Client: The target is a PadR N-terminal domain-containing transcription regulator from the Terrabacteria group: MVDREFFLGFIRIHILYHAQNEPIFGAEIARELGRHCYTITAGTLYPLLHRLQAEGYLESFPRVEQGKQRKYYRTTLKGSEMLNECRKQIRELVDEVLG

The starting nanobody, numbered sequentially, is: QVQLVESGGGLVQAGDSLRLSCAASGLVSSIEEMGWFRQAPGREREFVASILWRLGTTYGTDSVKGRFAISRDNAKNTMYLQMNSLKPEDTAVYYCAARAEIGPDRTAIYWGQGTQVTVSS

Modelled complex:
């Protein structure tokens, strides 16, 4: 299991990627991360989402579905640029580390 | 579905100001966010500033904080970048970008052709 600092770094990249393709809400984000072996609690996930939004990487909006209001997130232009920078670094890591 | 045309670039001296404009046309009702990126020779394109179209919330990169201001005119479907206290390091081609809805829960990013800003010392 990777250390917490590395773990949160990978989670931020995953969130930006999934929220770029389509809007996604908290419980759905947690399920997607779990499919990639990132078990995350609500107490860790929601502060992370709030920070990404405060830094301008995500925006949020409400949506009512089946009588429930959910807060959806989508990656901004700033977030998409950060994801592109991360893709370049990921490729360099793969080349060096996995060779 | 969205076309973007930048204008307002040029050659100026360090310390000068410029205002860039980006006029959007086509399916402008689909625009969710507009922004500015720049690319200097030999460098990668970088984010400068953006604005969420409906809410008016703005974001900006640290290197231009306090010097550049982004704004919009919804009636003209036009975004502006006011660039004050220009430095030679601001020399770049400036690109307008728009994030727009292209279908249910799907978006795309559209780009303008760019406008050159050159700042002489």
């Amino acid at each position: 299991m990777v250390d917490r600092e590395f773990f949160l770094g990978f989670i931020r990249i995953h969130i930006l990627y999934h929220a770029q393709n389509e809007p996604i809400f908290g419980a759905e984000i947690a399920r997607e991360l779990g499919r990639h072996c990132y078990t995350i609690t609500a107490g860790t996930l929601y502060p992370l989402l709030h920070r990404l939004q405060a830094e301008g990487y995500l925006e949020s909006f409400p949506r009512v579905e089946q009588g429930k209001q959910r807060k959806y997130y989508r990656t901004t232009l700033k977030g998409s640029e950060m994801l592109n920078e991360c893709r370049k670094q990921i490729r360099e890591l793969v080349d060096e580390v996995l060779g | 579905q969205v076309q973007l045309v930048e204008s307002g670039g040029g050659l100026v001296q360090a310390g000068d100001s410029l205002r860039l404009s980006c006029a959007a046309s086509g399916l402008v009702s689909s625009i969710e966010e507009m922004g500015w990126f720049r690319q200097a020779p030999g460098r990668e394109r970088e984010f400068v500033a953006s604005i969420l179209w409906r809410l008016g919330t703005t974001y900006g990169t640290d290197s231009v904080k306090g010097r550049f201001a982004i704004s919009r005119d919804n009636a003209k479907n036009t975004m502006y970048l006011q660039m004050n206290s220009l430095k030679p390091e601001d020399t770049a081609v400036y690109y307008c970008a728009a994030r727009a809805e292209i279908g249910p829960d799907r978006t795309a990013i559209y780009w303008g052709q760019g406008t050159q800003v050159t700042v002489s010392s």

Consultant: All structures and outcomes here come from computation, not from experiment.

Client: What happens with binder mutations E33S and D105S? E33 rests against target T76 and L77, hydrogen-bonding to the latter's backbone. D105 touches target P23 and salt-bridges R63.

Consultant: The calculation strongly disfavors this variant, so the starting design remains our reference. No reliable pose emerges. Losing those polar anchors may be responsible, but their effects cannot be separated.

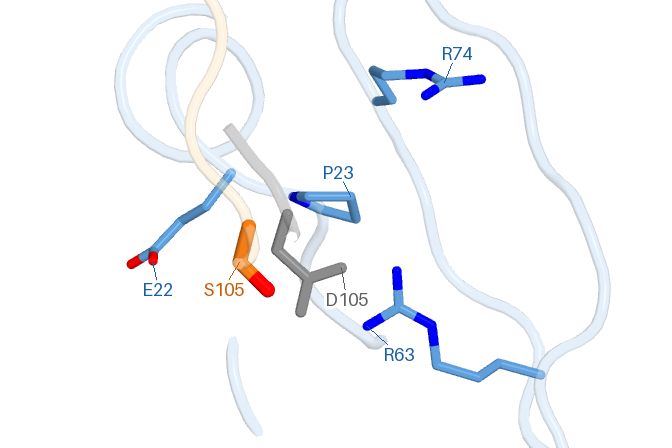
D105S near target E22, P23, R63 and R74, with the old side chain gray, the new orange and target residues blue. Dashes in these pictures mark polar contacts in a single prediction; some don't hold up in repeat predictions, and the text doesn't count them.

Client: And L52V with I109M? L52 contacts target E59, and I109 lies against target L77.

Consultant: This pair is disfavored. The model cannot place the nanobody with confidence. Both replacements remain hydrophobic, so shape may matter at either site.

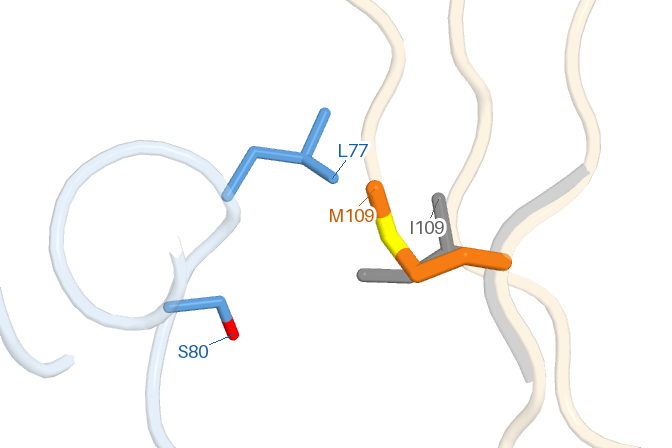
I109M, overlaid on the reference pose, near target L77 and S80.

Client: What about R106K and T107Q? R106 grazes target N21, while T107 leans on target R74.

Consultant: The calculation favors this variant, making it the reference. K106 still only grazes N21, but Q107 hydrogen-bonds to the target's Q20 backbone, plausibly thanks to glutamine's longer reach. Binder A97 also meets target L77, and binder E101 salt-bridges target R74.

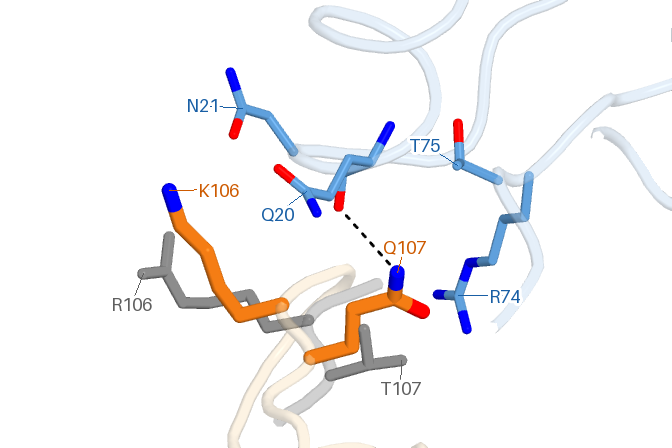
T107Q and R106K near target Q20, N21, R74 and T75.

Client: How do E32L and D105L fare? E32, in CDR1, now sits near the target's similarly charged E59. D105, in CDR3, still contacts target P23 and R63.

Consultant: They are favored, and both enter the reference. L32 lies against target R74, while L105 trades a salt bridge for packing among target P23, F61, R63 and Y72. Binder Q107 adds a backbone hydrogen bond with target N21. Reduced repulsion and better hydrophobic coverage could both contribute.

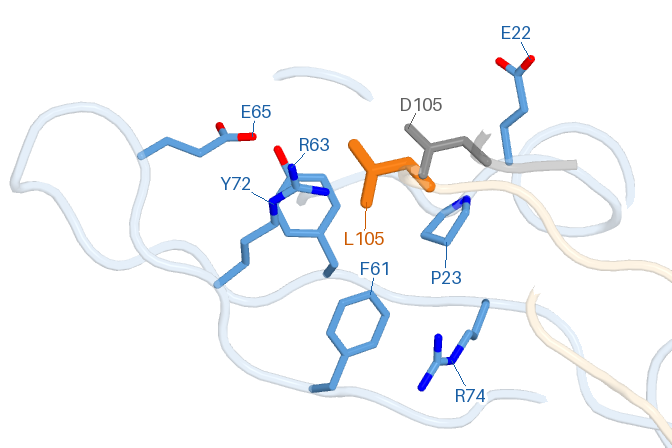
D105L among target P23, F61, R63 and Y72.

Client: Consider G35D and L105D. G35 hardly reaches target L77, and L105 covers the patch around target F61.

Consultant: That combination is heavily disfavored. D105 recovers the salt bridge to target R63 but leaves F61 and Y72. D35 presses against target L77, which loses binder A97. Placing a charge against leucine is probably costly, as is uncovering the aromatic rings.

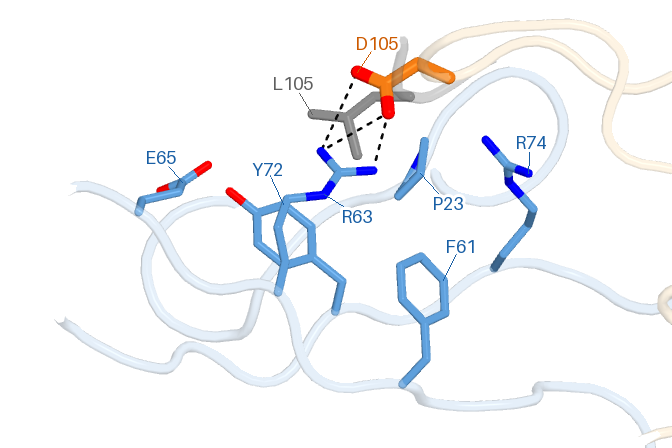
L105D near target P23, F61, R63 and Y72.

Client: What of A97R and R99F? Both original residues touch target L77. R99 also contacts target T76 and salt-bridges E59, though it lies near positive R74.

Consultant: The calculation disfavors them by a wide margin, and no dependable pose results. Arginine may crowd the space alanine occupies, while phenylalanine cannot replace the salt bridge.

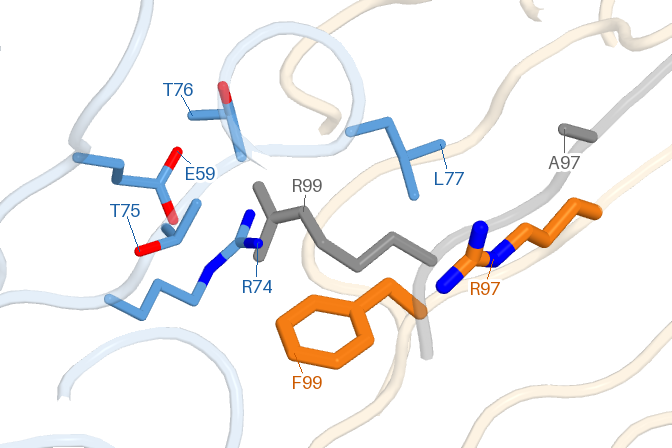
R99F and A97R near target E59, R74, T76 and L77.

Client: Suppose we take L105A and I109L. L105 contacts target P23, F61, R63 and Y72, and I109 contacts target L77.

Consultant: This variant is disfavored. A105 only skims target N21, E22 and P23, and L109 scarcely reaches target L77 and S80. Packing thins at both sites, which likely explains the result.

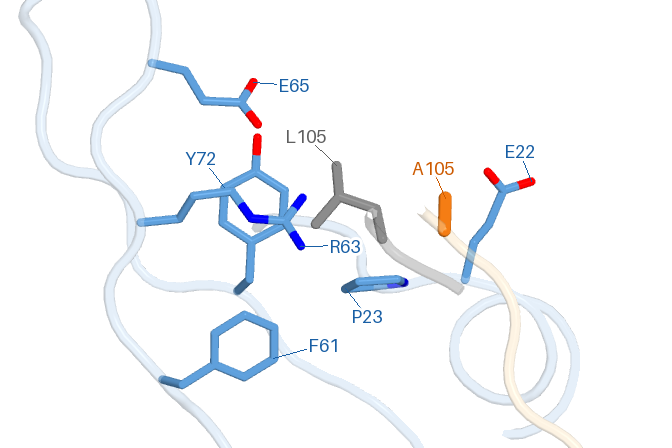
L105A near target P23, F61, R63 and Y72.

Client: And L52W, Y59F and L105F? In CDR2, L52 now just brushes target E59 and Y59 rests on target G56. L105 has the same four partners.

Consultant: The calculation disfavors the trio. W52 spreads over target G56, L58, E59 and T76, and F59 adds target E55, but F105 keeps only target R63 and Y72. A poorer fit there may outweigh the broader CDR2 contact.

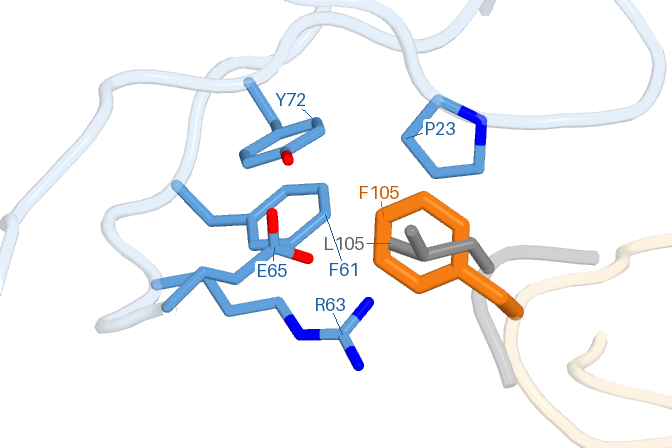
L105F near target P23, F61, R63 and Y72.

Client: How about E101Q with Q107S? E101 now only grazes target R74. Q107 hydrogen-bonds to the backbones of target Q20, N21 and T75, and leans on R74.

Consultant: They are strongly disfavored. Q101 has no stable contact, and S107 retains only its backbone bond with target N21. Serine seems too short to reach the other partners.

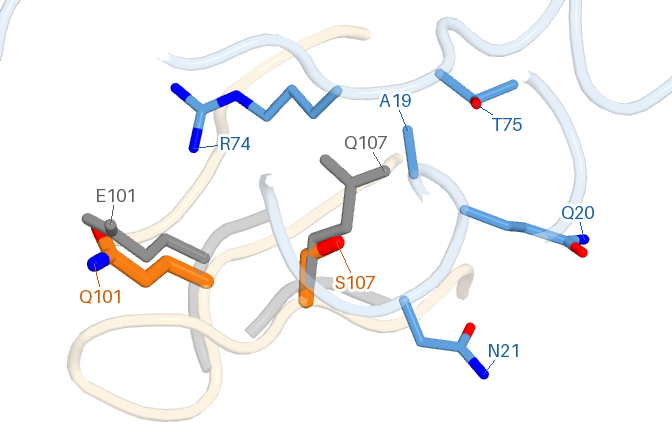
Q107S and E101Q near target Q20, N21, R74 and T75.

Client: What do Y59E, Q107Y and I109F do? Y59 touches target G56, Q107 makes those backbone bonds, and I109 touches target L77.

Consultant: The calculation sharply disfavors them. E59 on the binder salt-bridges target K78, and F109 contacts target Q20, L77 and S80. Y107 hydrogen-bonds to target N21 and R74, but the bonds to Q20 and T75 disappear. Binder L32, E33 and F47 also lose contacts, suggesting that the larger rings unsettle the surrounding fit.

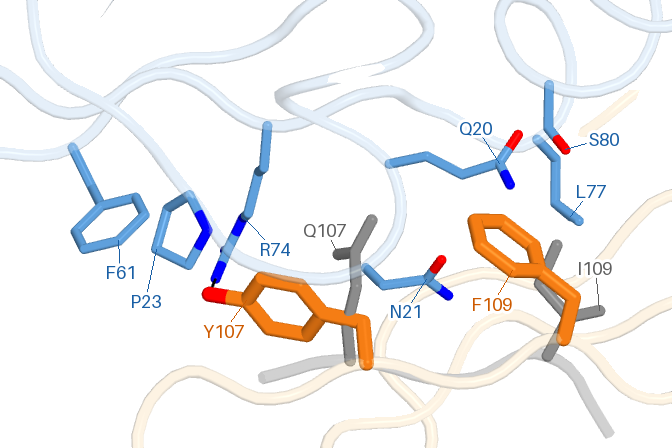
Q107Y and I109F near target Q20, N21, R74, L77 and S80.

Client: Take L32I and G35N. L32 lies against target R74, and G35 is at the edge of target L77.

Consultant: This pair is strongly disfavored. I32 keeps its partner, and N35 meets target L77. Meanwhile, binder A97 loses L77 and binder Q107 loses packing with target Q20. The resemblance to the G35D variant suggests crowding at position 35, although L32I may contribute.

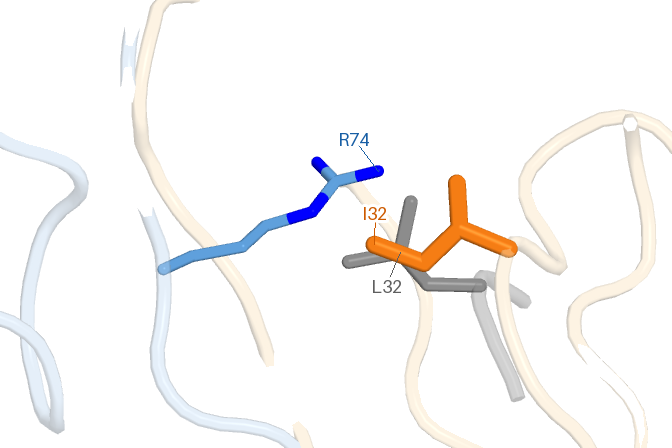
L32I beside target R74.

Client: What about L32S, L52F and Y59D? The original residues touch target R74, E59 (lightly) and G56, respectively.

Consultant: The calculation disfavors this set. F52 rests on target E59 and T76, and D59 salt-bridges target K78, but S32 hardly reaches target R74. The gains apparently fail to repay the packing lost with leucine and tyrosine.

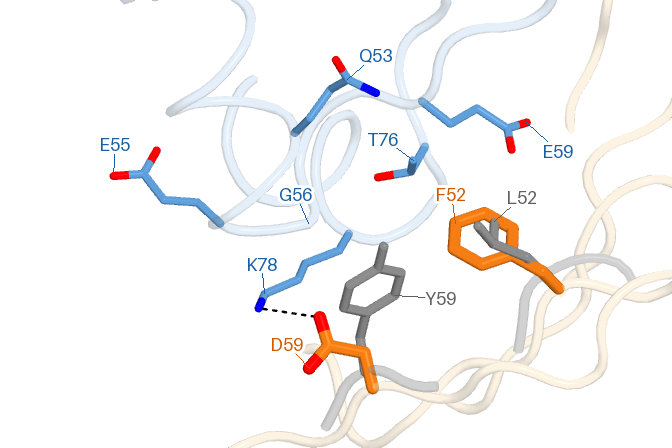
Y59D and L52F near target G56, E59, T76 and K78.

Client: And E33Q with M34L? E33 contacts target T76 and L77, including the backbone hydrogen bond, while M34 brushes L77.

Consultant: They are heavily disfavored. Q33 keeps the bond but loses target T76, and L34 remains marginal. Binder framework residues E44 and F47 lose packing with target K88 and E81. These modest shifts do not fully explain so large an effect.

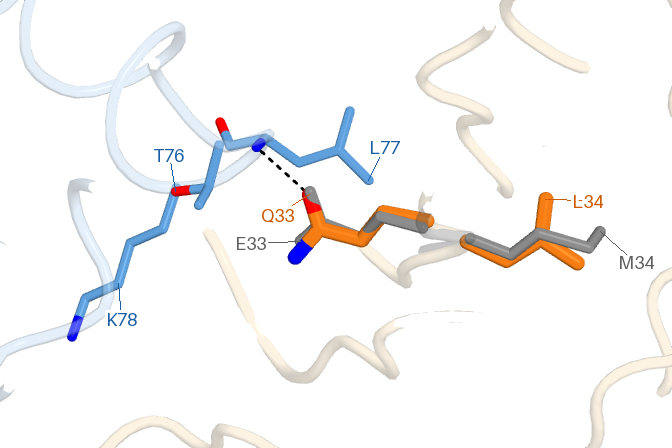
E33Q and M34L near target T76, L77 and K78.

Client: How do L55S, E101L and P104E compare? Neither L55 nor P104 has a stable target contact, and E101 grazes target R74.

Consultant: This variant is favored by the calculation and becomes the reference. E104 forms a salt bridge with target R63, while S55 and L101 gain no contacts. Restoring an acidic partner for R63 while keeping binder L105 is a plausible reason, though no variant isolates it.

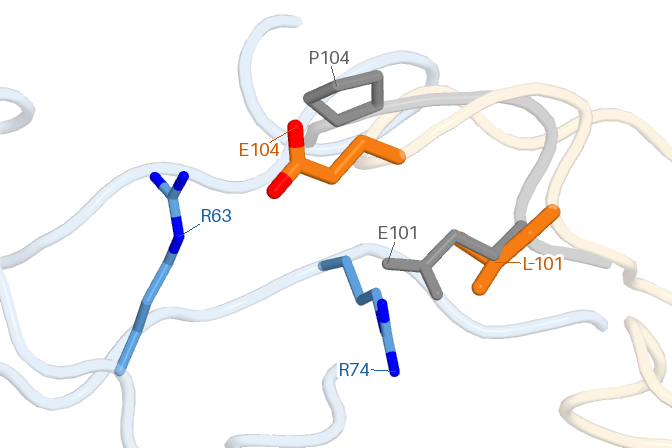
E101L and P104E near target R63 and R74.

Client: Consider G35P, L52P and L101R. G35 and L101 lightly touch target L77 and R74, respectively, and L52 rests on target E59.

Consultant: The calculation strongly disfavors them and finds no trustworthy pose. The prolines may distort the strands supporting the binding loops, and arginine may repel target R74.

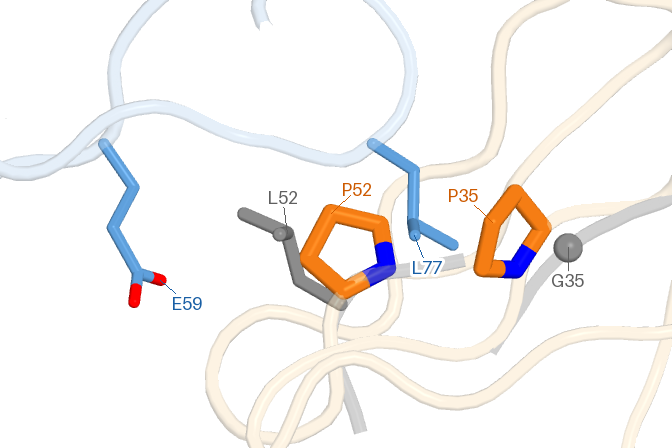
L52P and G35P, overlaid on the reference pose, near target E59 and L77.

Client: What happens with E33T and R99S? Both original residues contact target T76 and L77, and R99 salt-bridges target E59.

Consultant: This pair is disfavored by a large margin. T33 keeps target T76 and the L77 backbone bond, but neither new residue packs well against L77, and the salt bridge vanishes. Binder Q107 also loses its bonds to target Q20 and N21, suggesting that the disruption spreads along CDR3.

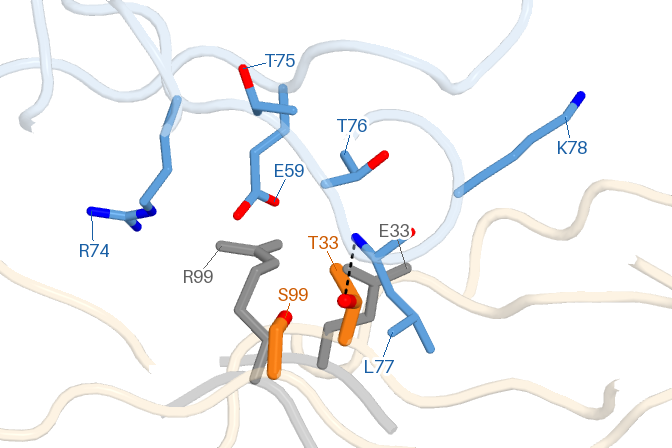
E33T and R99S near target E59, R74, T76 and L77.

Client: Which design comes out best?

Consultant: The one carrying E32L, L55S, E101L, P104E, D105L, R106K and T107Q. It is strongly favored over the start and has a confidently predicted interface: QVQLVESGGGLVQAGDSLRLSCAASGLVSSILEMGWFRQAPGREREFVASILWRSGTTYGTDSVKGRFAISRDNAKNTMYLQMNSLKPEDTAVYYCAARALIGELKQAIYWGQGTQVTVSS

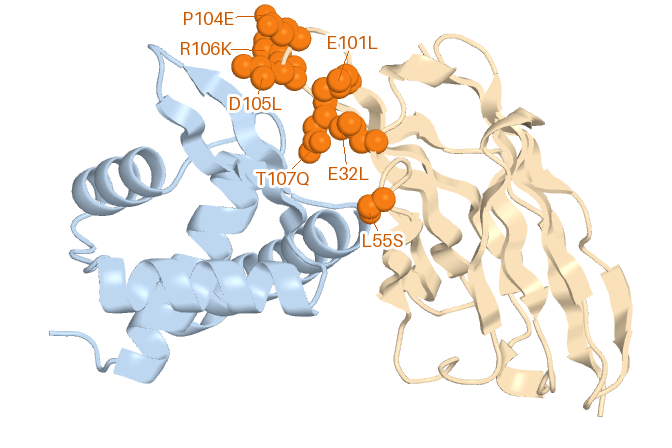
The final complex, with the target pale blue, the binder pale orange and side chains differing from the start as orange spheres.

Client: So what does this target want from a binder?

Consultant: The predictions favor surrounding target L77 with binder E33, F37, A97, R99 and I109, while keeping glycine at 35. They favor glutamine at 107 to reach the target backbone, leucine at 32 against target R74, and leucine at 105 against target P23 and R63. Around this core, binder E44, R45, R99 and E104 pair with the opposite charges of target K88, E81, E59 and R63, respectively.

They disfavor variants that crowd positions 35 or 97, shorten 33, 99 or 107, or put aromatic rings at 105 or 107. Extra CDR2 contacts do not appear to compensate for losses elsewhere. Because every variant combines mutations, these preferences for individual positions remain inferences.